# Mutations in a minibinder against glycine cleavage system H protein

The target is the glycine cleavage system H protein from Pseudomonadota.

Target sequence: MHSDYPEDRLYHPDALWLMPQGDGEALIGINHHAQKSLGPVMFVDLPRVGAGIRQHAPLGTIESRKAVSDMIAPASGTVLAVNPRLRGEPALLNSDPYGEGWALRVRLAAPADSSGLLAAGDYVKQLVGTGGR

Starting binder sequence: SEEERRRRQARESAGYAAARLEFFLSMDDPREFLKRAARAARHFARRVEDSPVSDEIRRLQAEVQRLGARGNPGDAERVRELTRRLIEAQRRQ

All structures here, and all verdicts on whether a mutation strengthens, weakens or preserves binding, come from computation rather than measurement.

## A19M

The calculation strongly disfavors A19M, so the starting design remains the template, the best design so far on which each variant is built. Ala19, in the binder's first helix, rests against the target's Phe43. With methionine there, no reliable complex is predicted, which suggests too little room for a long side chain.

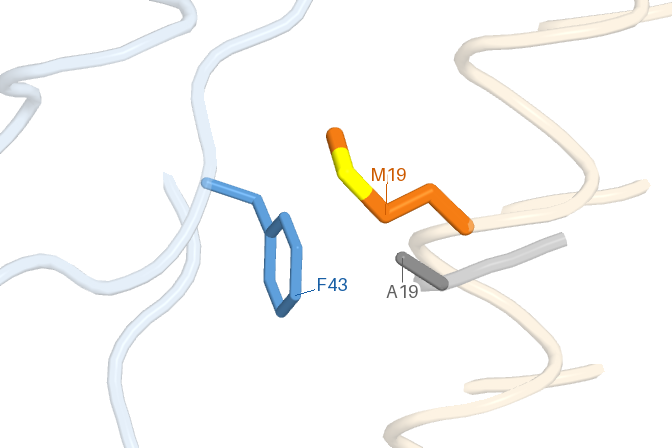
A19M beside target Phe43, with the old side chain in gray, the new one in orange and the target in blue. Only one of the repeated predictions is pictured each time, with dashes for its possible hydrogen bonds; the text counts only contacts that most of the models share.

## R39E

Predicted affinity decreases sharply with R39E. In the template, Arg39 of the second helix lies against target Thr61 and Val68 and forms a salt bridge with Asp70. Glutamate would turn that attraction into repulsion, a plausible reason why the variant finds no convincing placement.

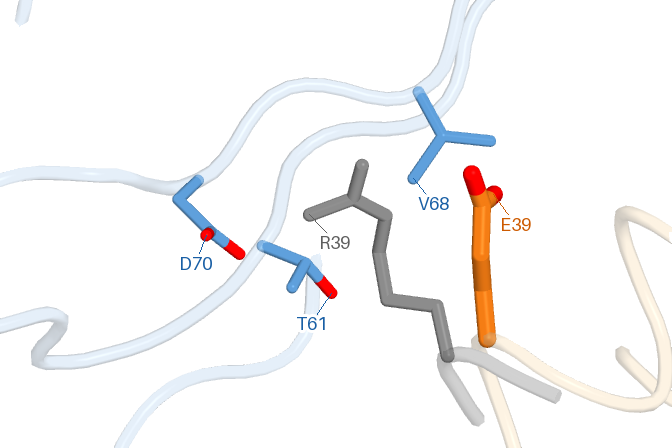
R39E with target Thr61, Val68 and Asp70.

## R47Y

The R47Y variant is predicted to bind far more weakly. Binder Arg47, also in the second helix, pairs with the target's Asp45 and touches Pro47. Tyrosine might cover a proline, but it cannot replace the charge pairing. The model is too uncertain to show where the ring goes.

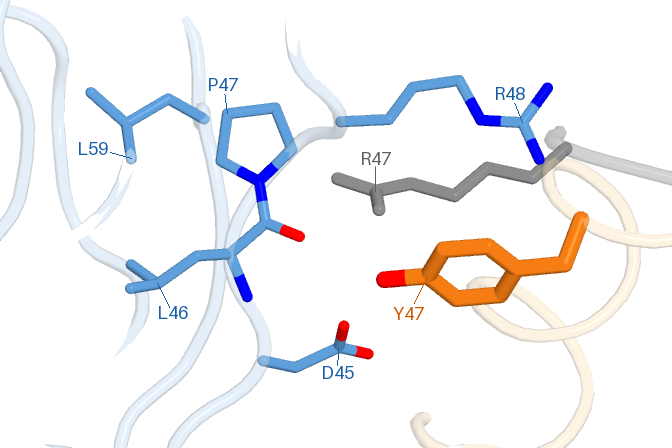
R47Y overlaid on the template's pose, near target Asp45, Pro47 and Arg48.

## Y16F

Y16F is predicted to be very harmful. Tyr16, in the first helix, contacts target Phe43 and Arg87 and hydrogen bonds to the backbone of Val44. Phenylalanine lacks only the hydroxyl, yet the binder no longer docks dependably, so that hydrogen bond probably helps fix the helix in place.

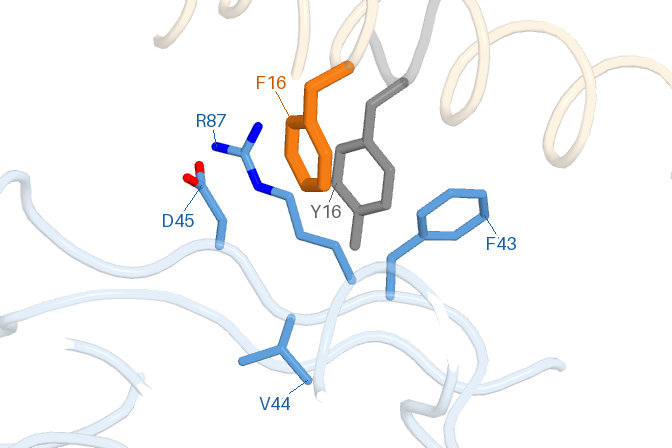
Y16F among target Phe43, Val44, Asp45 and Arg87.

## F24I

With F24I the modelled interaction gets stronger, and this variant becomes the template. Both the old and new side chains at this first-helix position lean on target Glu63, so the differences lie nearby. Binder Phe23 and Arg36 now pack against Glu63, and binder Lys35 reaches target Val68.

In exchange, the binder gives up Arg20's packing on target Asp45, Arg39's packing on Thr61 and Arg36's hydrogen bond to the Ala67 backbone. The smaller isoleucine may let its neighbors settle more closely around Glu63.

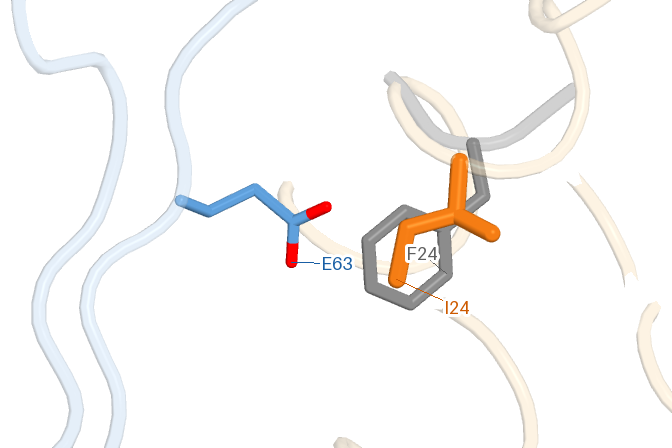
F24I next to target Glu63.

## R20H

Predicted affinity decreases with R20H. From the first helix, Arg20 lies on target Phe43, forms salt bridges with Asp45 and Glu63, and hydrogen bonds to Thr61. Histidine still touches Phe43 and hydrogen bonds to Glu63, but it is shorter and mostly neutral, and the missing salt bridges likely account for the decline. Binder Lys35 also loses its contact with target Val68, and binder Arg39 its hydrogen bond there.

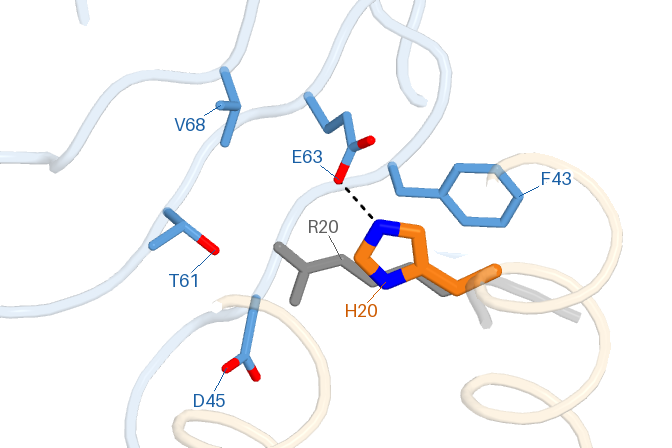
R20H with target Phe43, Asp45, Thr61 and Glu63.

## A19D

A19D is predicted to be harmless, but it brings no gain and is not carried forward. Aspartate sits against target Phe43 as alanine does. Set beside the methionine result, this suggests that size matters more than polarity at binder position 19.

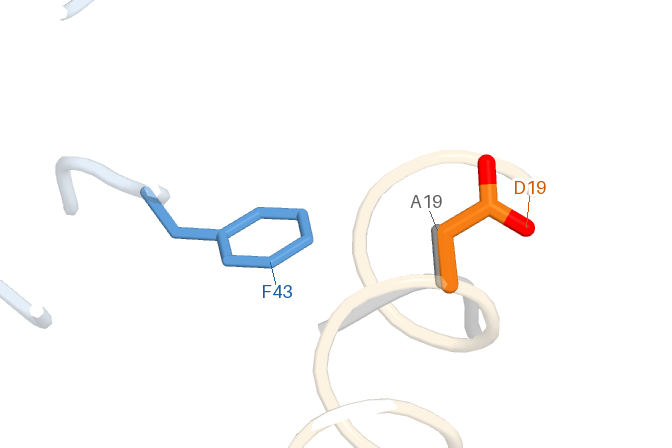
A19D against target Phe43.

## R20M

The modelled interaction gets much weaker with R20M, and no well-defined complex emerges. Methionine can imitate the hydrocarbon stem of arginine, but it has no charge to offer target Asp45 or Glu63. Hydrophobic contact with target Phe43 is apparently not enough here.

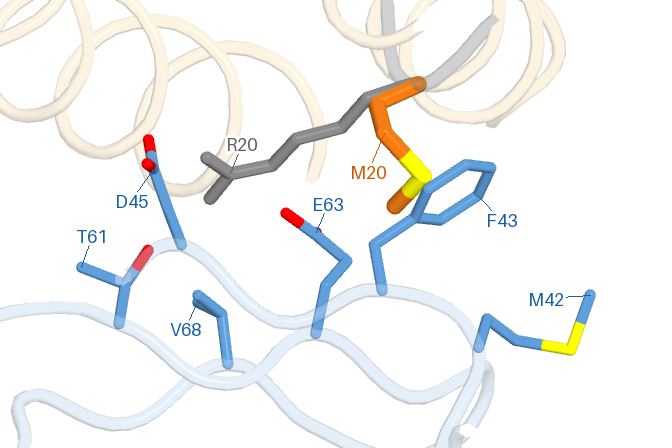
R20M placed on the template's pose, with target Phe43, Asp45, Thr61 and Glu63.

## R36N

R36N is heavily disfavored by the calculation. Arg36 reaches from the second helix to form a salt bridge with target Glu63, hydrogen bond to the backbone of Ser64 and Arg65, and lie along Ala67 and Val68. Asparagine is neutral and probably too short to span this network, and the variant has no trustworthy binding mode.

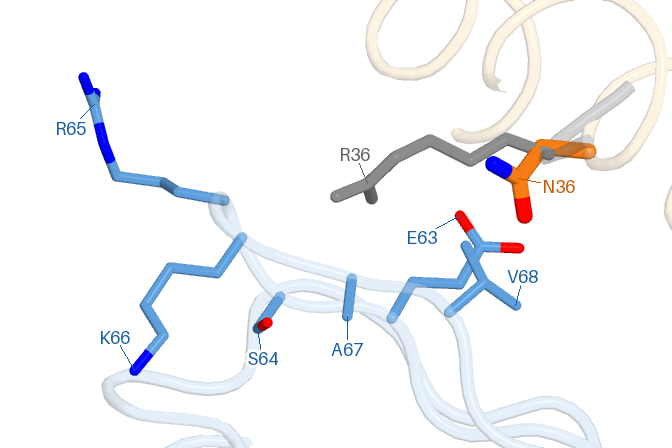
R36N beside the target segment from Glu63 to Val68.

## R36E

The R36E variant is predicted to bind much more weakly, and its position on the target is unresolved. Glutamate would face target Glu63 with a like charge, and it cannot donate hydrogen bonds to the backbone carbonyls that arginine engages.

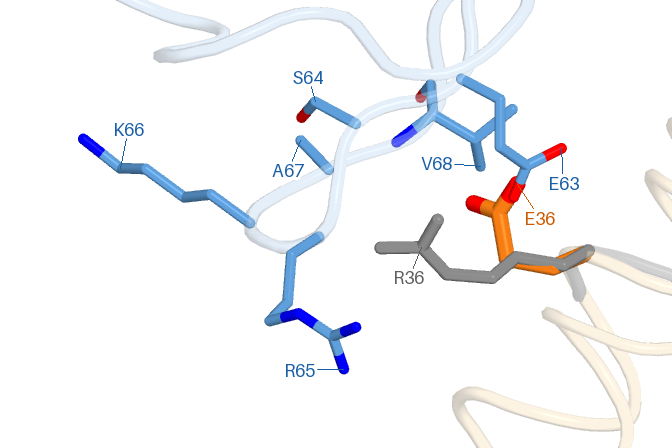
R36E superimposed on the template's pose, along target Glu63 to Val68.

## F23Y

The calculation disfavors F23Y. Phe23, in the first helix, nestles among target Met42, Phe43, Glu63, Ser64 and Arg65. Tyrosine loses touch with Ser64 and Arg65, and a new contact between binder Asp50 and target Arg48 does not compensate. The added hydroxyl finds no hydrogen bond partner on the target and may be awkward to accommodate.

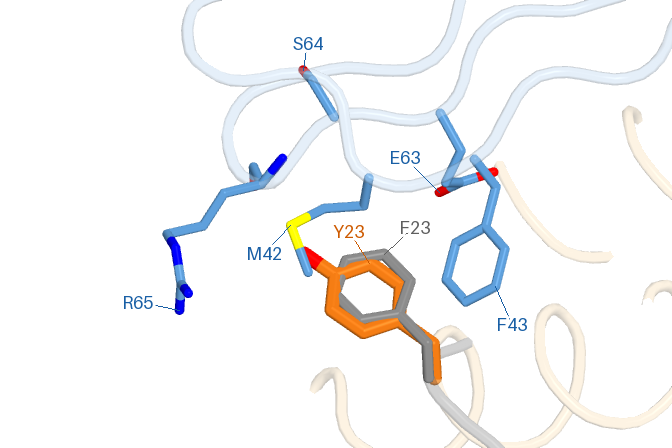
F23Y amid target Met42, Phe43, Glu63, Ser64 and Arg65.

## R39V

Predicted affinity increases with R39V, which joins F24I in the template. Going into this variant, Arg39 touches target Val68 and hydrogen bonds to its backbone, but no longer pairs with Asp70. Valine gives up the hydrogen bond and packs against both Thr61 and Val68.

Elsewhere, binder Asp50 gains a salt bridge with target Arg48, and a close approach between that arginine and binder Arg47 disappears. A compact nonpolar group seems to suit this strand surface, so R39E probably suffers more from adding a negative charge than from removing a positive one.

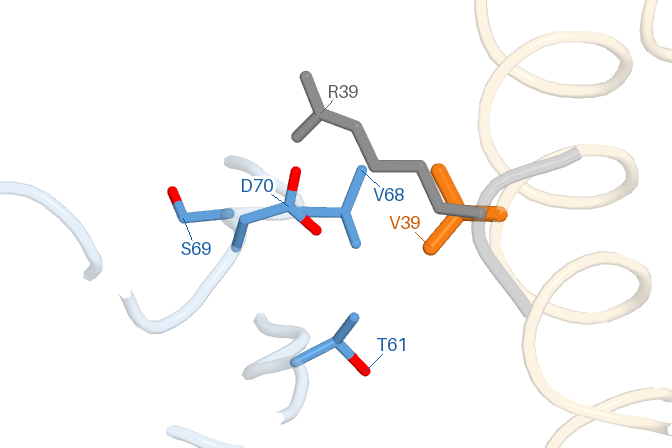
R39V with target Thr61, Val68, Ser69 and Asp70.

## H43D

H43D is strongly favored by the calculation and is added to the template. The binder's His43, in the second helix, rests on target Gly60 and Thr61, whereas aspartate hydrogen bonds to Thr61 and touches Asp45. Binder Arg47 also gains packing against target Asp45 and Pro47, plus a backbone hydrogen bond to Arg48.

There are costs. The new carboxylate sits close to the like-charged Asp45, and binder Ser13, Val39 and Asp50 lose their respective interactions with target Arg87, Thr61 and Arg48. The Thr61 hydrogen bond and a better-seated Arg47 may outweigh these, though the contacts do not fully explain so large a gain.

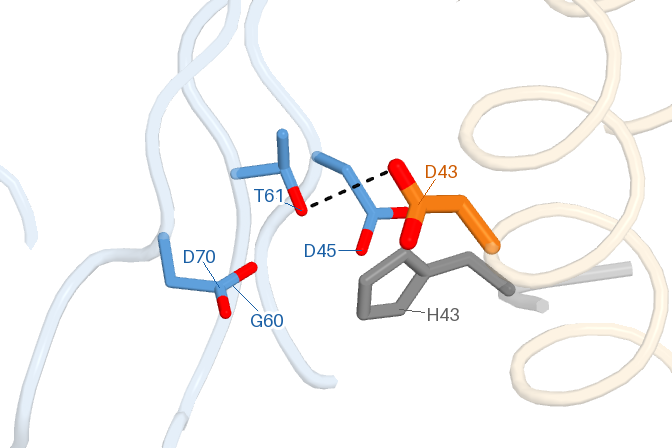
H43D near target Asp45, Gly60, Thr61 and Asp70.

## R36K

The modelled interaction gets weaker with R36K. Lysine preserves the salt bridge to target Glu63 and the hydrogen bond to the Ser64 backbone, but trades the bonds to Arg65 and Lys66 for a bond to Ala67. Binder Lys35 also regains contact with target Val68. Keeping the charge may explain why lysine fares better than asparagine or glutamate, while arginine's broad guanidinium group seems the better match for this loop.

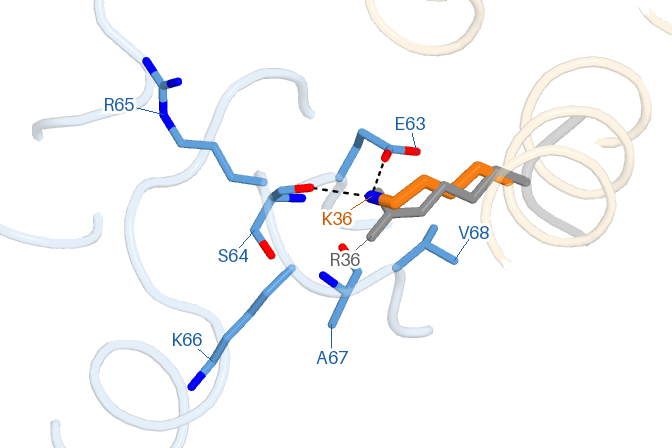
R36K alongside target Glu63, Ser64, Arg65, Lys66, Ala67 and Val68.

## R20E

R20E is predicted to be severely harmful. In the current template, Arg20 lies on target Phe43 and pairs with Glu63. Reversing the charge would put a carboxylate near both Glu63 and Asp45, and that repulsion may be why no credible complex is found.

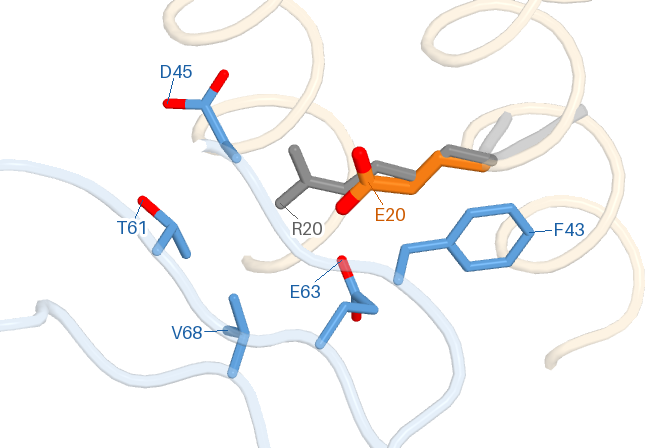
R20E laid over the template's pose, with target Phe43, Asp45 and Glu63.

## R42E

Predicted affinity decreases steeply with R42E. Arg42, in the binder's second helix, hydrogen bonds to target Thr61 and forms a salt bridge with Asp70. The glutamate variant cannot be placed with any certainty. As at binder position 39, an acid facing Asp70 appears to be poorly tolerated.

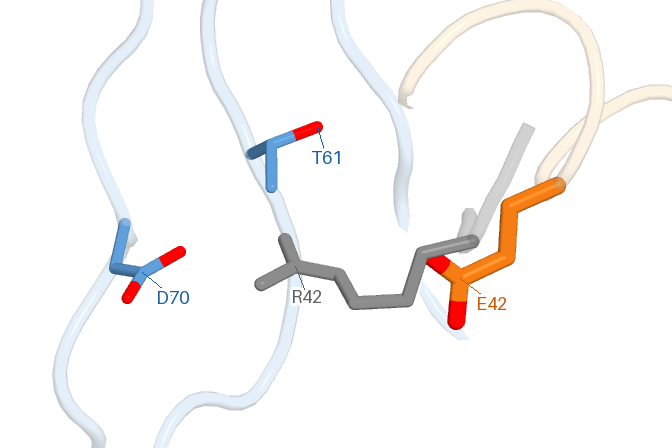
R42E opposite target Thr61 and Asp70.

## A19F

The A19F variant is predicted to bind far more weakly. An aromatic ring could in principle stack on target Phe43, which alanine touches, but the model yields no dependable arrangement. Together with methionine and aspartate, this points to a tight space that admits only short side chains.

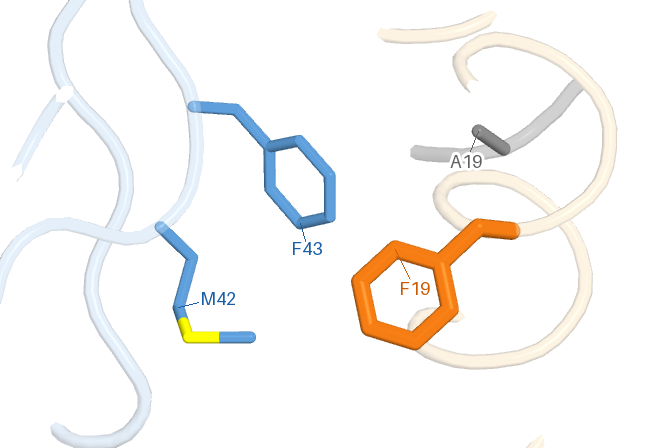
A19F beside target Met42 and Phe43.

## R20Y

The calculation strongly disfavors R20Y and leaves the docking uncertain. Tyrosine offers a ring for target Phe43 but no salt bridge for Glu63. Histidine, methionine, glutamate and tyrosine all fall short at binder position 20, which argues for both reach and positive charge there.

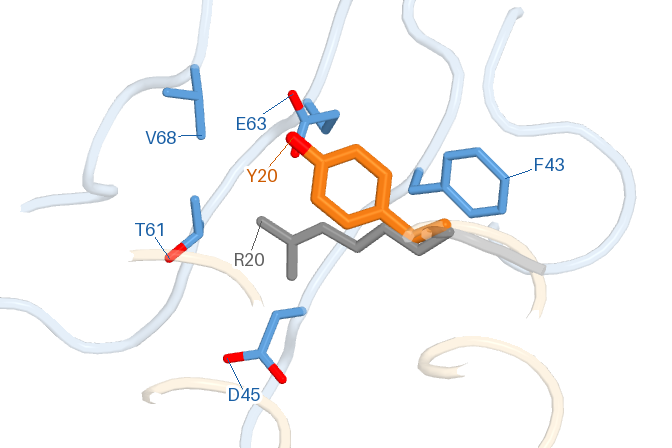
R20Y mapped onto the template's pose, among target Phe43, Asp45, Thr61 and Glu63.

## F23W

Predicted affinity is essentially unchanged by F23W, and the template keeps phenylalanine. Tryptophan covers the same target residues, Met42, Phe43, Glu63 and Arg65, while binder Ala19 and Arg36 lose their packing on target Phe43 and Val68, respectively. Since a larger ring fits, tyrosine's penalty may come from its hydroxyl more than its bulk, although the two are compared with different templates.

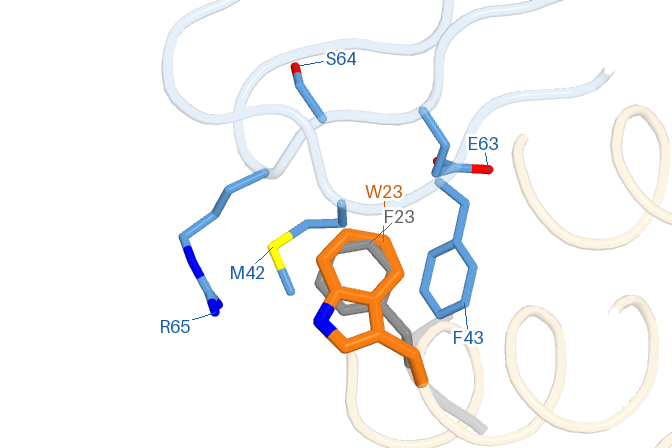
F23W surrounded by target Met42, Phe43, Glu63, Ser64 and Arg65.

## F24I/R39V/H43D

The best design overall carries F24I/R39V/H43D. It is predicted to bind much more tightly than the starting design, and its interface is modelled with confidence.

Final binder sequence: SEEERRRRQARESAGYAAARLEFILSMDDPREFLKRAAVAARDFARRVEDSPVSDEIRRLQAEVQRLGARGNPGDAERVRELTRRLIEAQRRQ

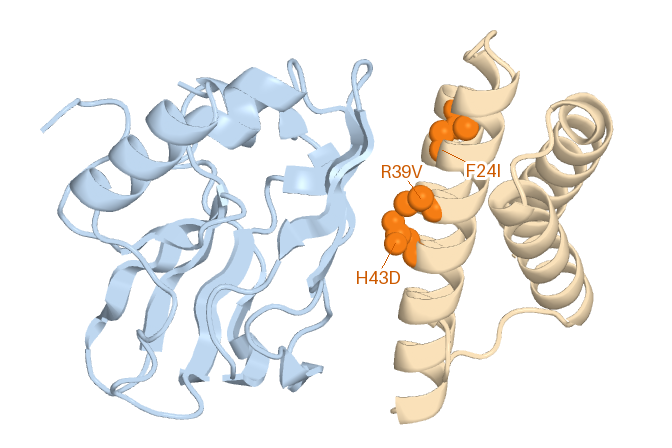
The final complex, with the target in pale blue, the binder in pale orange and the F24I/R39V/H43D side chains as orange spheres.

## What this target wants from a binder

On the binder's first helix, the predictions favor side chains that surround target Phe43. These are Tyr16, whose hydroxyl reaches the target's Val44 backbone, a short residue at 19, and phenylalanine or tryptophan at 23. Isoleucine is preferred to phenylalanine at 24, beside target Glu63.

They also favor arginines facing the target's acids: binder Arg20 and Arg36 at Glu63, Arg42 at Asp70 and Arg47 at Asp45. In the final model, Arg36 and Arg47 hydrogen bond to the target's backbone as well. Between them on the second helix, smaller residues do well, with valine at 39 against target Val68 and aspartate at 43 bonding to target Thr61.

The changes to avoid, by these calculations, are bulky residues at binder position 19, removing the hydroxyl at 16 or adding one at 23, glutamate at 20, 36, 39 or 42, and replacing the arginines that remain paired with the target's acids. At position 36, even lysine is predicted to weaken binding.